The target is UPF0235 protein BEH94_00945, from unclassified Candidatus Altiarchaeales.

Target sequence: MLEALKQSKSGTLIDIEVVPNSKKESMEYDSWTQRIKVKIKEPAVKGKANAGIIKKFTKLFGRCEIKIVSGNLSRKKTLLVSGGEVENISGILFNEIQRPEFSKQKPV

Starting nanobody binder, numbered sequentially along the chain: QVQLVESGGGLVQAGGSLRLSCAASGRTSGLAMMAWFRQAPGKEREFVAAVVLPDRTFYADSVKGRFTISRDNAKNTVFLQMNSLKPEDTAVYYCAASGILSGVTSPSSYDYWGQGTQVTVSS

This is the structural model for those sequences.
Amino acid sequence: MLEALKQSKSGTLIDIEVVPNSKKESMEYDSWTQRIKVKIKEPAVKGKANAGIIKKFTKLFGRCEIKIVSGNLSRKKTLLVSGGEVENISGILFNEIQRPEFSKQKPV
Amino acid sequence: QVQLVESGGGLVQAGGSLRLSCAASGRTSGLAMMAWFRQAPGKEREFVAAVVLPDRTFYADSVKGRFTISRDNAKNTVFLQMNSLKPEDTAVYYCAASGILSGVTSPSSYDYWGQGTQVTVSS
């Protein structure tokens, strides 16, 4: 399990770092910072990056509520995936990072 | 930052074995992926095997069942045990590493590279 993830009573906590204004959306793990690096197309203004992050992770997990529990005004954020079991969330993230088009995920 | 040094290459008869070592030094505590790639003359560098955080291994189809990758975390050393070697395994073998976990089989995912060690398998 990546060190970016922690099990909590309310679900799974995920430490991320947001890279806004990216040409392509992608997800990777930075082991130096122990954060999931998330590249998004949204600009870093007026909460658009936060909305983009919530949308991206909501689509990825499907049925879990996603909240930003730390870092609303920072590129370094912590998310809560409500009701998410850490092993399941870890597996989904690992597969997303390792897909043959791992850096080219597009909304469906 | 991170330096990688390969050793263990050489000349071996088909059907033989070699064990490659890759010693990592420098800022090694945060490495997320360590891998072996190989390049034969006139060909593109190709993925061979990797160890990836947290505890996963990956193999190219051409080496599955013959090669085994392992990691000694205490010494930041990665090994490639190569058994049942074939002439087509002849290549320069490169050790690679990254602090970023991303596409494991892509050379562009790796920031640090060794100088390579020659493996020659004669028939």
């Amino acid at each position: 399990m990546l060190e970016a993830l922690k099990q909590s009573k309310s679900g799974t906590l995920i430490d991320i770092e947001v890279v806004p204004n990216s040409k392509k959306e992608s997800m990777e793990y930075d082991s130096w910072t122990q954060r999931i690096k998330v590249k998004i197309k949204e600009p870093a203004v007026k909460g658009k990056a936060n909305a983009g992050i919530i949308k991206k992770f909501t689509k990825l997990f499907g049925r879990c509520e996603i909240k930003i529990v730390s870092g609303n005004l920072s590129r370094k954020k912590t998310l809560l995936v409500s009701g998410g079991e850490v092993e399941n969330i870890s597996g989904i993230l690992f597969n997303e990072i390792q897909r043959p088009e791992f850096s080219k995920q597009k909304p469906v | 930052q991170v330096q990688l040094v390969e050793s263990g290459g050489g000349l071996v008869q088909a059907g033989g074995s070699l064990r490659l070592s890759c010693a990592a030094s420098g800022r090694t505590s945060g490495l997320a992926m360590m891998a072996w790639f190989r390049q034969a003359p006139g060909k593109e560098r190709e993925f061979v095997a990797a160890v990836v955080l947290p505890d996963r291994t990956f193999y190219a189809d051409s080496v599955k069942g013959r090669f085994t990758i392992s990691r000694d975390n205490a010494k930041n050393t990665v090994f490639l045990q190569m058994n049942s070697l074939k002439p087509e395994d002849t290549a320069v073998y490169y050790c690679a590493a990254s602090g970023i976990l991303s596409g494991v089989t892509s050379p562009s995912s790796y920031d640090y590279w060794g100088q390579g060690t020659q493996v020659t398998v004669s028939s």

Every effect reported here comes from a model's rating of a predicted interface, so structures and outcomes are computed rather than measured.

## Round 1: position 31

Problem: What does threonine in place of Leu31 do in the binder's CDR1?

Solution: The variant is predicted to bind much worse, so the starting design remains the parent sequence. Leu31 rests against target Trp32, whereas the variant cannot be placed reliably on the target. At this stage, the interface may depend on a hydrophobic contact that small, polar threonine cannot supply.

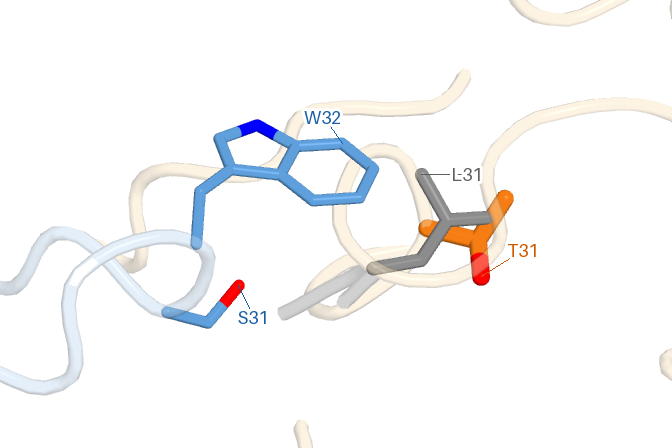
Threonine (orange) in place of Leu31 (gray), overlaid on the parent's pose, with target Ser31 and Trp32 in blue. These views use one predicted model apiece and draw its polar contacts as dashes; the description keeps to bonds found in a majority of the models.

## Round 2: positions 56 and 100

Problem: How does the binder fare with phenylalanine in place of Arg56 and valine in place of Ile100?

Solution: The pair is predicted to be strongly deleterious and is dropped. In the parent sequence, Arg56 in CDR2 lies against target Phe94, and Ile100 in CDR3 against target Glu28 and Asp30. The variant has no dependable binding arrangement, and either mutation could be responsible.

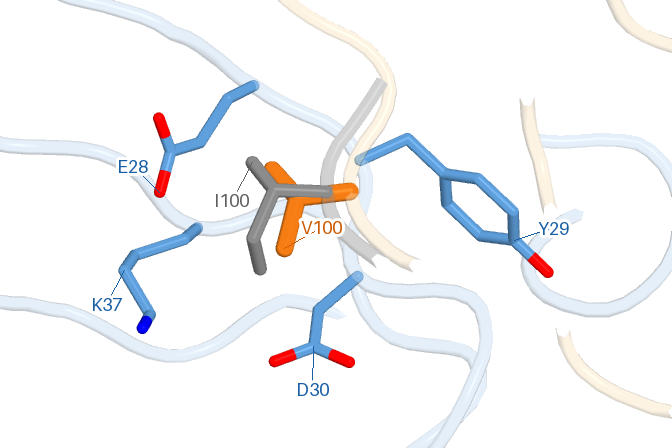
Valine in place of Ile100, with target Glu28, Tyr29, Asp30 and Lys37.

## Round 3: positions 99, 100 and 102

Problem: What if CDR3 carries arginine in place of Gly99, alanine in place of Ile100 and methionine in place of Ser102?

Solution: Much worse binding is predicted, and none is kept. The backbones of binder Gly99 and Ser102 originally hydrogen-bond to target Ser31 and Gln98, respectively. Long side chains might disturb those bonds, while alanine offers less packing surface than isoleucine, but the modelled complex is too uncertain to tell.

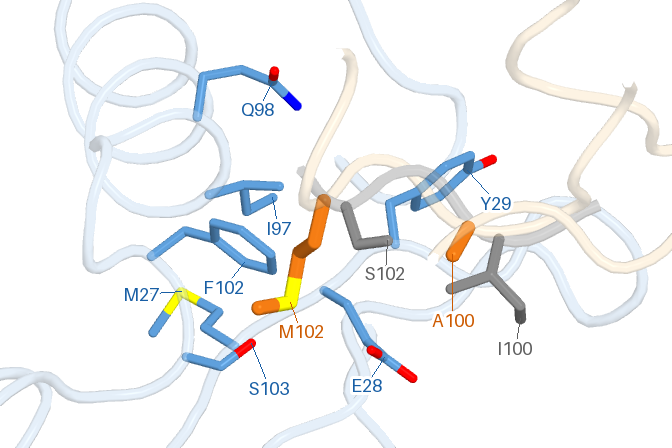
Methionine in place of Ser102 and alanine in place of Ile100, overlaid on the parent's pose, with target Glu28, Tyr29, Ile97 and Gln98.

## Round 4: positions 32 and 101

Problem: What follows from glycine in place of Ala32 and phenylalanine in place of Leu101?

Solution: This binder is predicted to bind much worse and is set aside. Its parent's Ala32 only grazes target Ser31, but Leu101 pairs backbones with target Tyr29 and packs against Tyr29 and Ile97. Added flexibility or a bulky ring could upset the fit, though no trustworthy placement emerges to show this.

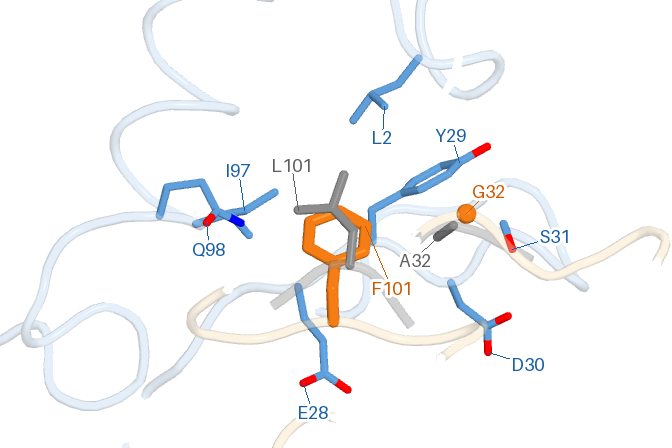
Phenylalanine in place of Leu101 and glycine in place of Ala32, overlaid on the parent's pose, with target Tyr29, Ser31 and Ile97.

## Round 5: positions 53 and 103

Problem: How does the binder respond to isoleucine in place of Leu53 and leucine in place of Gly103?

Solution: It is predicted to bind much better and becomes the parent sequence. Both old residues only brush the target. Now Ile53 in CDR2 packs against target Leu2 and Tyr29, and Leu103 in CDR3 against target Gln98. Binder Leu101 also reaches target Leu2. Fuller burial of this largely hydrophobic patch probably explains the gain, although neither mutation is tested alone.

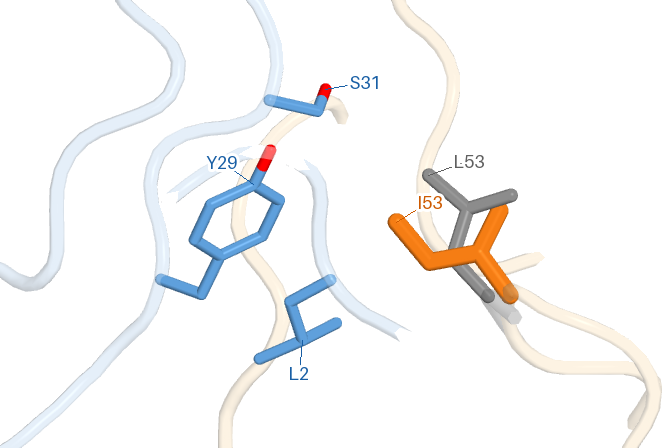
Isoleucine in place of Leu53, with target Leu2, Tyr29 and Ser31.

## Round 6: positions 31, 58 and 112

Problem: What comes of tyrosine in place of Leu31, valine in place of Phe58 and valine in place of Tyr112?

Solution: Together they are predicted to be neutral, and the parent sequence stays. Binder Leu31 by now only skims target Ser31, so little is lost when tyrosine makes no lasting contact. Neither residue at 112 engages the target. Val58 gives up most of Phe58's packing against target Phe94, suggesting that a ring is dispensable there.

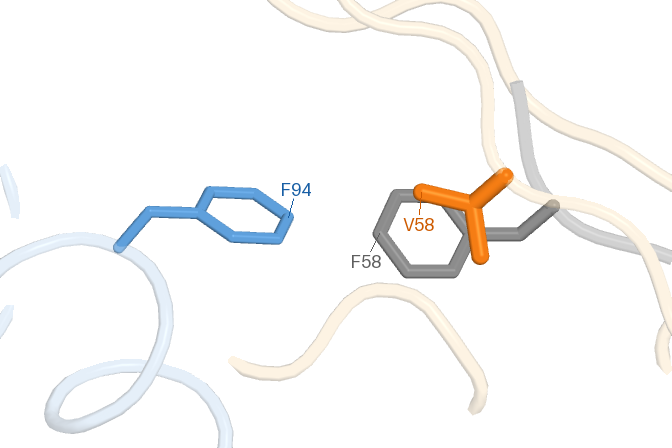
Valine in place of Phe58, with target Phe94.

## Round 7: positions 31, 99 and 103

Problem: What is the effect of phenylalanine in place of Leu31, serine in place of Gly99 and valine in place of Leu103?

Solution: The set is predicted to be deleterious and is not kept. Binder positions 31 and 99 retain their contacts with target Ser31. Val103, however, only lightly touches target Ile97 and Gln98, where leucine packed against Gln98. Its shorter reach is a plausible cause.

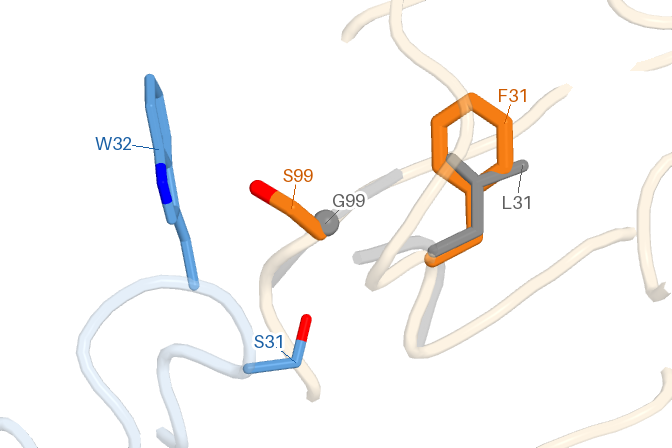
Serine in place of Gly99 and phenylalanine in place of Leu31, with target Ser31 and Trp32.

## Round 8: position 99

Problem: What does serine in place of Gly99 do alone?

Solution: Predicted binding is about the same, so the parent sequence is unchanged. Serine preserves the hydrogen bonds to target Ser31 and leans on target Trp32, which also gains a bond from the backbone of binder Ser29. These additions bring no clear benefit, but the result points toward the other mutations, or their combination, as the cause in round 7.

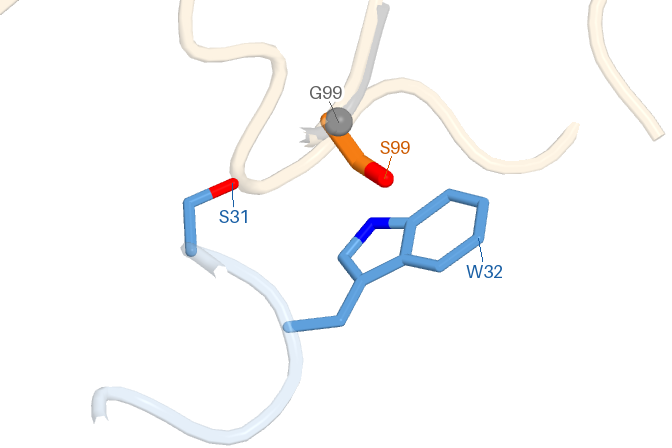
Serine in place of Gly99, with target Ser31 and Trp32.

## Round 9: positions 31, 101 and 103

Problem: What happens with tyrosine in place of Leu31, glutamate in place of Leu101 and glutamine in place of Leu103?

Solution: The prediction is strongly deleterious, and all three are discarded. No reliable complex is found. In the parent sequence, Leu101 nestles among target Leu2, Tyr29, Phe94 and Ile97, where burying a charge would probably be costly. Polar glutamine may also pack less well against target Gln98, whereas Tyr31 was tolerated in round 6.

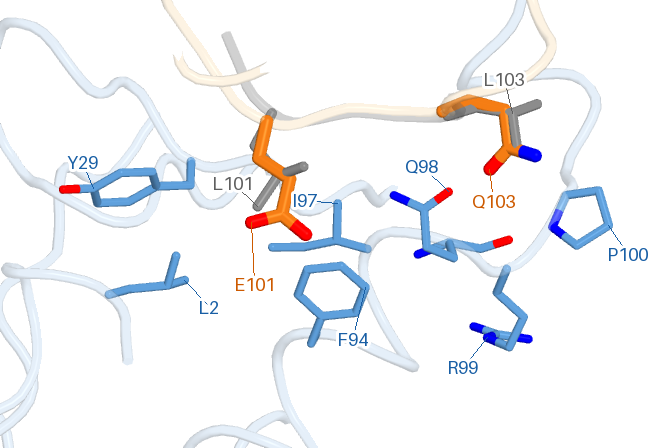
Glutamate in place of Leu101 and glutamine in place of Leu103, overlaid on the parent's pose, with target Leu2, Tyr29, Phe94, Ile97 and Gln98.

## Round 10: positions 27, 30 and 102

Problem: How do asparagine in place of Arg27, phenylalanine in place of Gly30 and leucine in place of Ser102 affect the binder?

Solution: It is predicted to bind much worse, so the parent sequence stands. There, Arg27 grazes target Trp32, while Gly30 and Ser102 bond through their backbones to target Ser31 and Gln98. Bulky replacements might disrupt these bonds, but the variant's uncertain placement leaves the cause open.

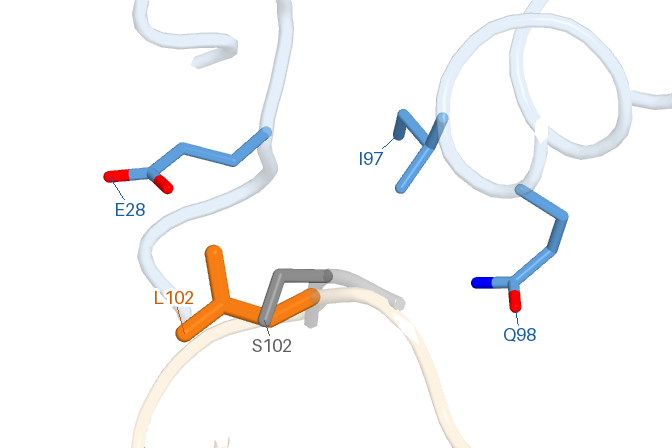
Leucine in place of Ser102, overlaid on the parent's pose, with target Glu28, Ile97 and Gln98.

## Round 11: positions 30, 53 and 101

Problem: What results from serine in place of Gly30, valine in place of Ile53 and phenylalanine in place of Leu101?

Solution: Worse binding is predicted, and the variant is dropped. Binder Ser30 adds contact with target Trp32, and Phe101 trades target Leu2 for Gln98. Val53, a carbon smaller than isoleucine, scarcely reaches target Leu2 and Tyr29. Looser packing around those two residues may outweigh the additions.

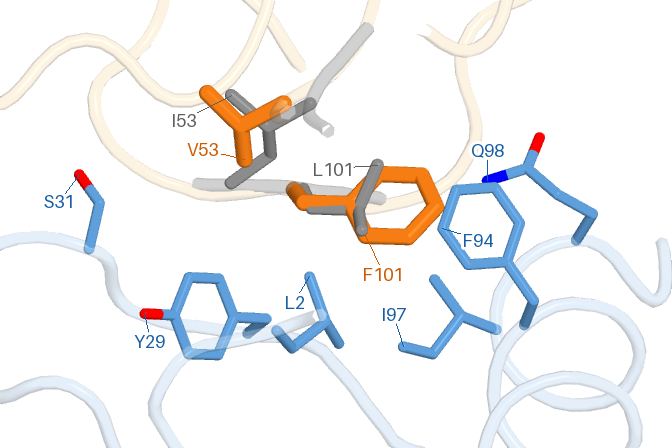
Phenylalanine in place of Leu101 and valine in place of Ile53, with target Leu2, Tyr29, Phe94, Ile97 and Gln98.

## Round 12: position 27

Problem: How does tryptophan in place of Arg27 fare?

Solution: The mutation is predicted to be deleterious and is not kept. Arginine's light touch on target Trp32 disappears, and the new ring finds no steady partner, although binder Ser29 now meets Trp32. These small shifts do not clearly explain the loss.

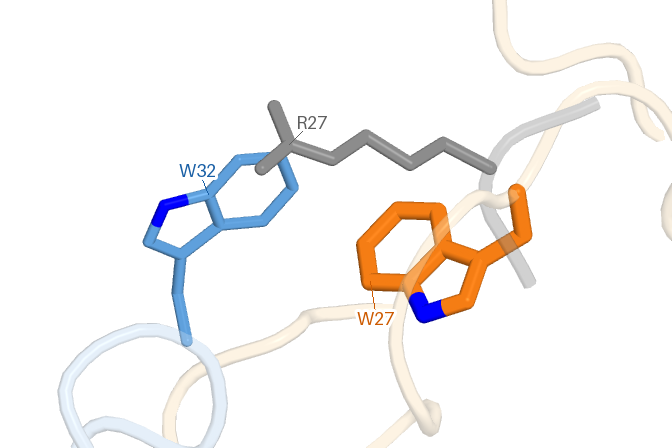
Tryptophan in place of Arg27, with target Trp32.

## Round 13: positions 30, 99 and 111

Problem: What if the binder has lysine in place of Gly30, serine in place of Gly99 and serine in place of Asp111?

Solution: The combination is predicted to be beneficial and becomes the parent sequence. Lys30 keeps the backbone bond to target Ser31, packs against it and forms a salt bridge with target Glu3. Binder Ser29, Ser99 and Tyr112 gain contacts with target Trp32, while position 111 stays off the interface. Since Ser99 alone was neutral, Lys30 is a plausible contributor, but its effect is not isolated.

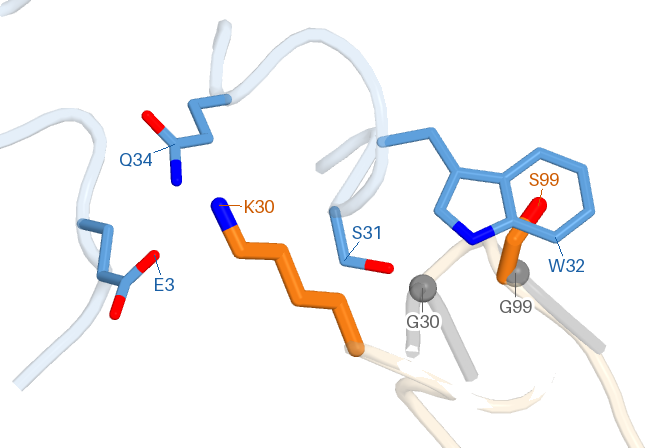
Serine in place of Gly99 and lysine in place of Gly30, with target Glu3, Ser31 and Trp32.

## Round 14: positions 31 and 101

Problem: What do phenylalanine in place of Leu31 and methionine in place of Leu101 do together?

Solution: They are predicted to be strongly deleterious, and neither is retained. Met101 keeps leucine's partners, and CDR1 gains contacts, including Phe31 against target Trp32. Binder Lys30 loses its salt bridge to target Glu3, but the contacts do not account for so large a drop.

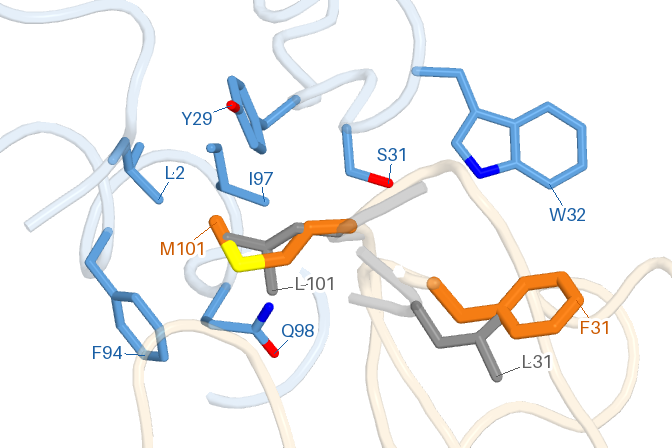
Methionine in place of Leu101 and phenylalanine in place of Leu31, with target Leu2, Tyr29, Trp32, Phe94 and Ile97.

## Round 15: positions 56 and 101

Problem: What follows from histidine in place of Arg56 and tyrosine in place of Leu101?

Solution: The predicted effect is neutral, leaving the parent sequence as it is. His56 still rests on target Phe94. Tyr101 hydrogen-bonds to that residue's backbone and, along with binder Phe58, picks up target Gln98. These gains may offset the packing that binder positions 53 and 101 lose with target Leu2.

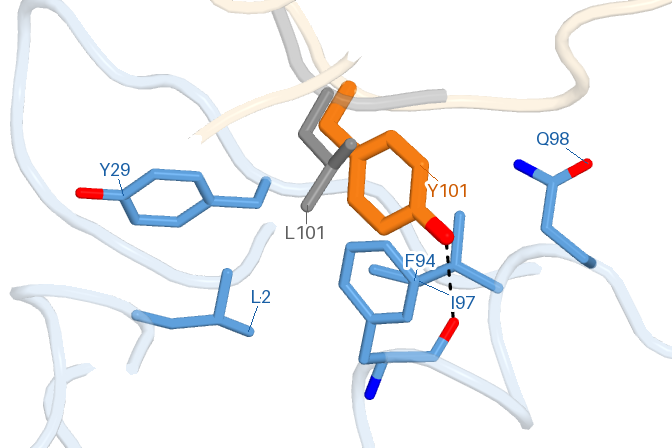
Tyrosine in place of Leu101, with target Leu2, Tyr29, Phe94, Ile97 and Gln98.

## Round 16: position 58

Problem: What is the effect of methionine in place of Phe58?

Solution: The variant is predicted to bind better and is kept. Methionine packs against target Phe94, as phenylalanine did, and its flexible chain may fit that ring more comfortably. Target Trp32 gains contact with binder Lys30 but loses its bond to Ser29 and its packing with Ser99. The salt bridge to target Glu3 also goes, so it appears dispensable. The contacts alone do not explain the improvement.

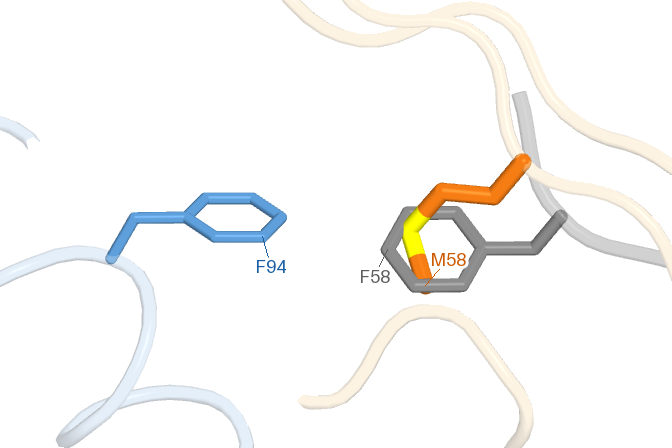
Methionine in place of Phe58, with target Phe94.

## What the target wants

The best design comes from round 16 and is predicted to bind much better than the start, with a confidently modelled interface. Its new residues are Lys30, Ile53, Met58, Ser99, Leu103 and Ser111.

Final sequence: QVQLVESGGGLVQAGGSLRLSCAASGRTSKLAMMAWFRQAPGKEREFVAAVVIPDRTMYADSVKGRFTISRDNAKNTVFLQMNSLKPEDTAVYYCAASSILSLVTSPSSYSYWGQGTQVTVSS

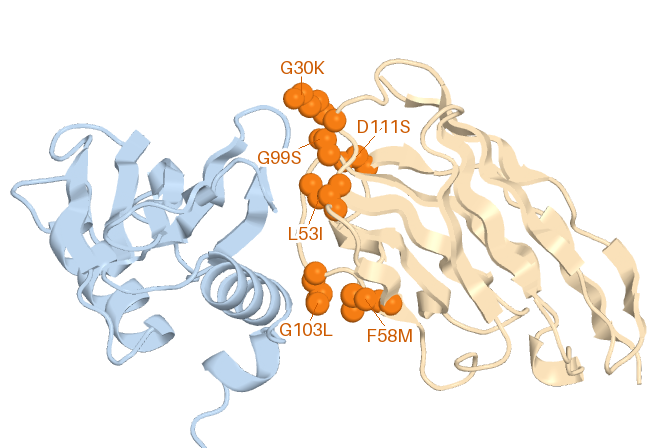
The final complex, with the target pale blue, the binder pale orange and side chains that differ from the start as orange spheres.

The predictions favor hydrophobic, nonaromatic side chains over the target's Leu2, Tyr29, Phe94, Ile97 and Gln98: leucine at binder positions 101 and 103, isoleucine at 53 and methionine at 58. Around them, binder Pro54, Arg56 and Ile100 supply further packing.

They also favor preserving the backbone hydrogen bonds from binder positions 30 and 99 to target Ser31, from 101 to target Tyr29, and from 102 and 104 to target Gln98. Small residues suit 99 and 102, while 30 accommodates lysine. Binder Arg27 and Leu31 are best retained, although tyrosine at 31 is tolerated in one combination.

The predictions disfavor designs with bulky residues at 99 or 102, shorter ones at 53, 100 or 103, or glutamate, methionine or phenylalanine at 101. Each of these appears only alongside other mutations, so its individual cost remains uncertain.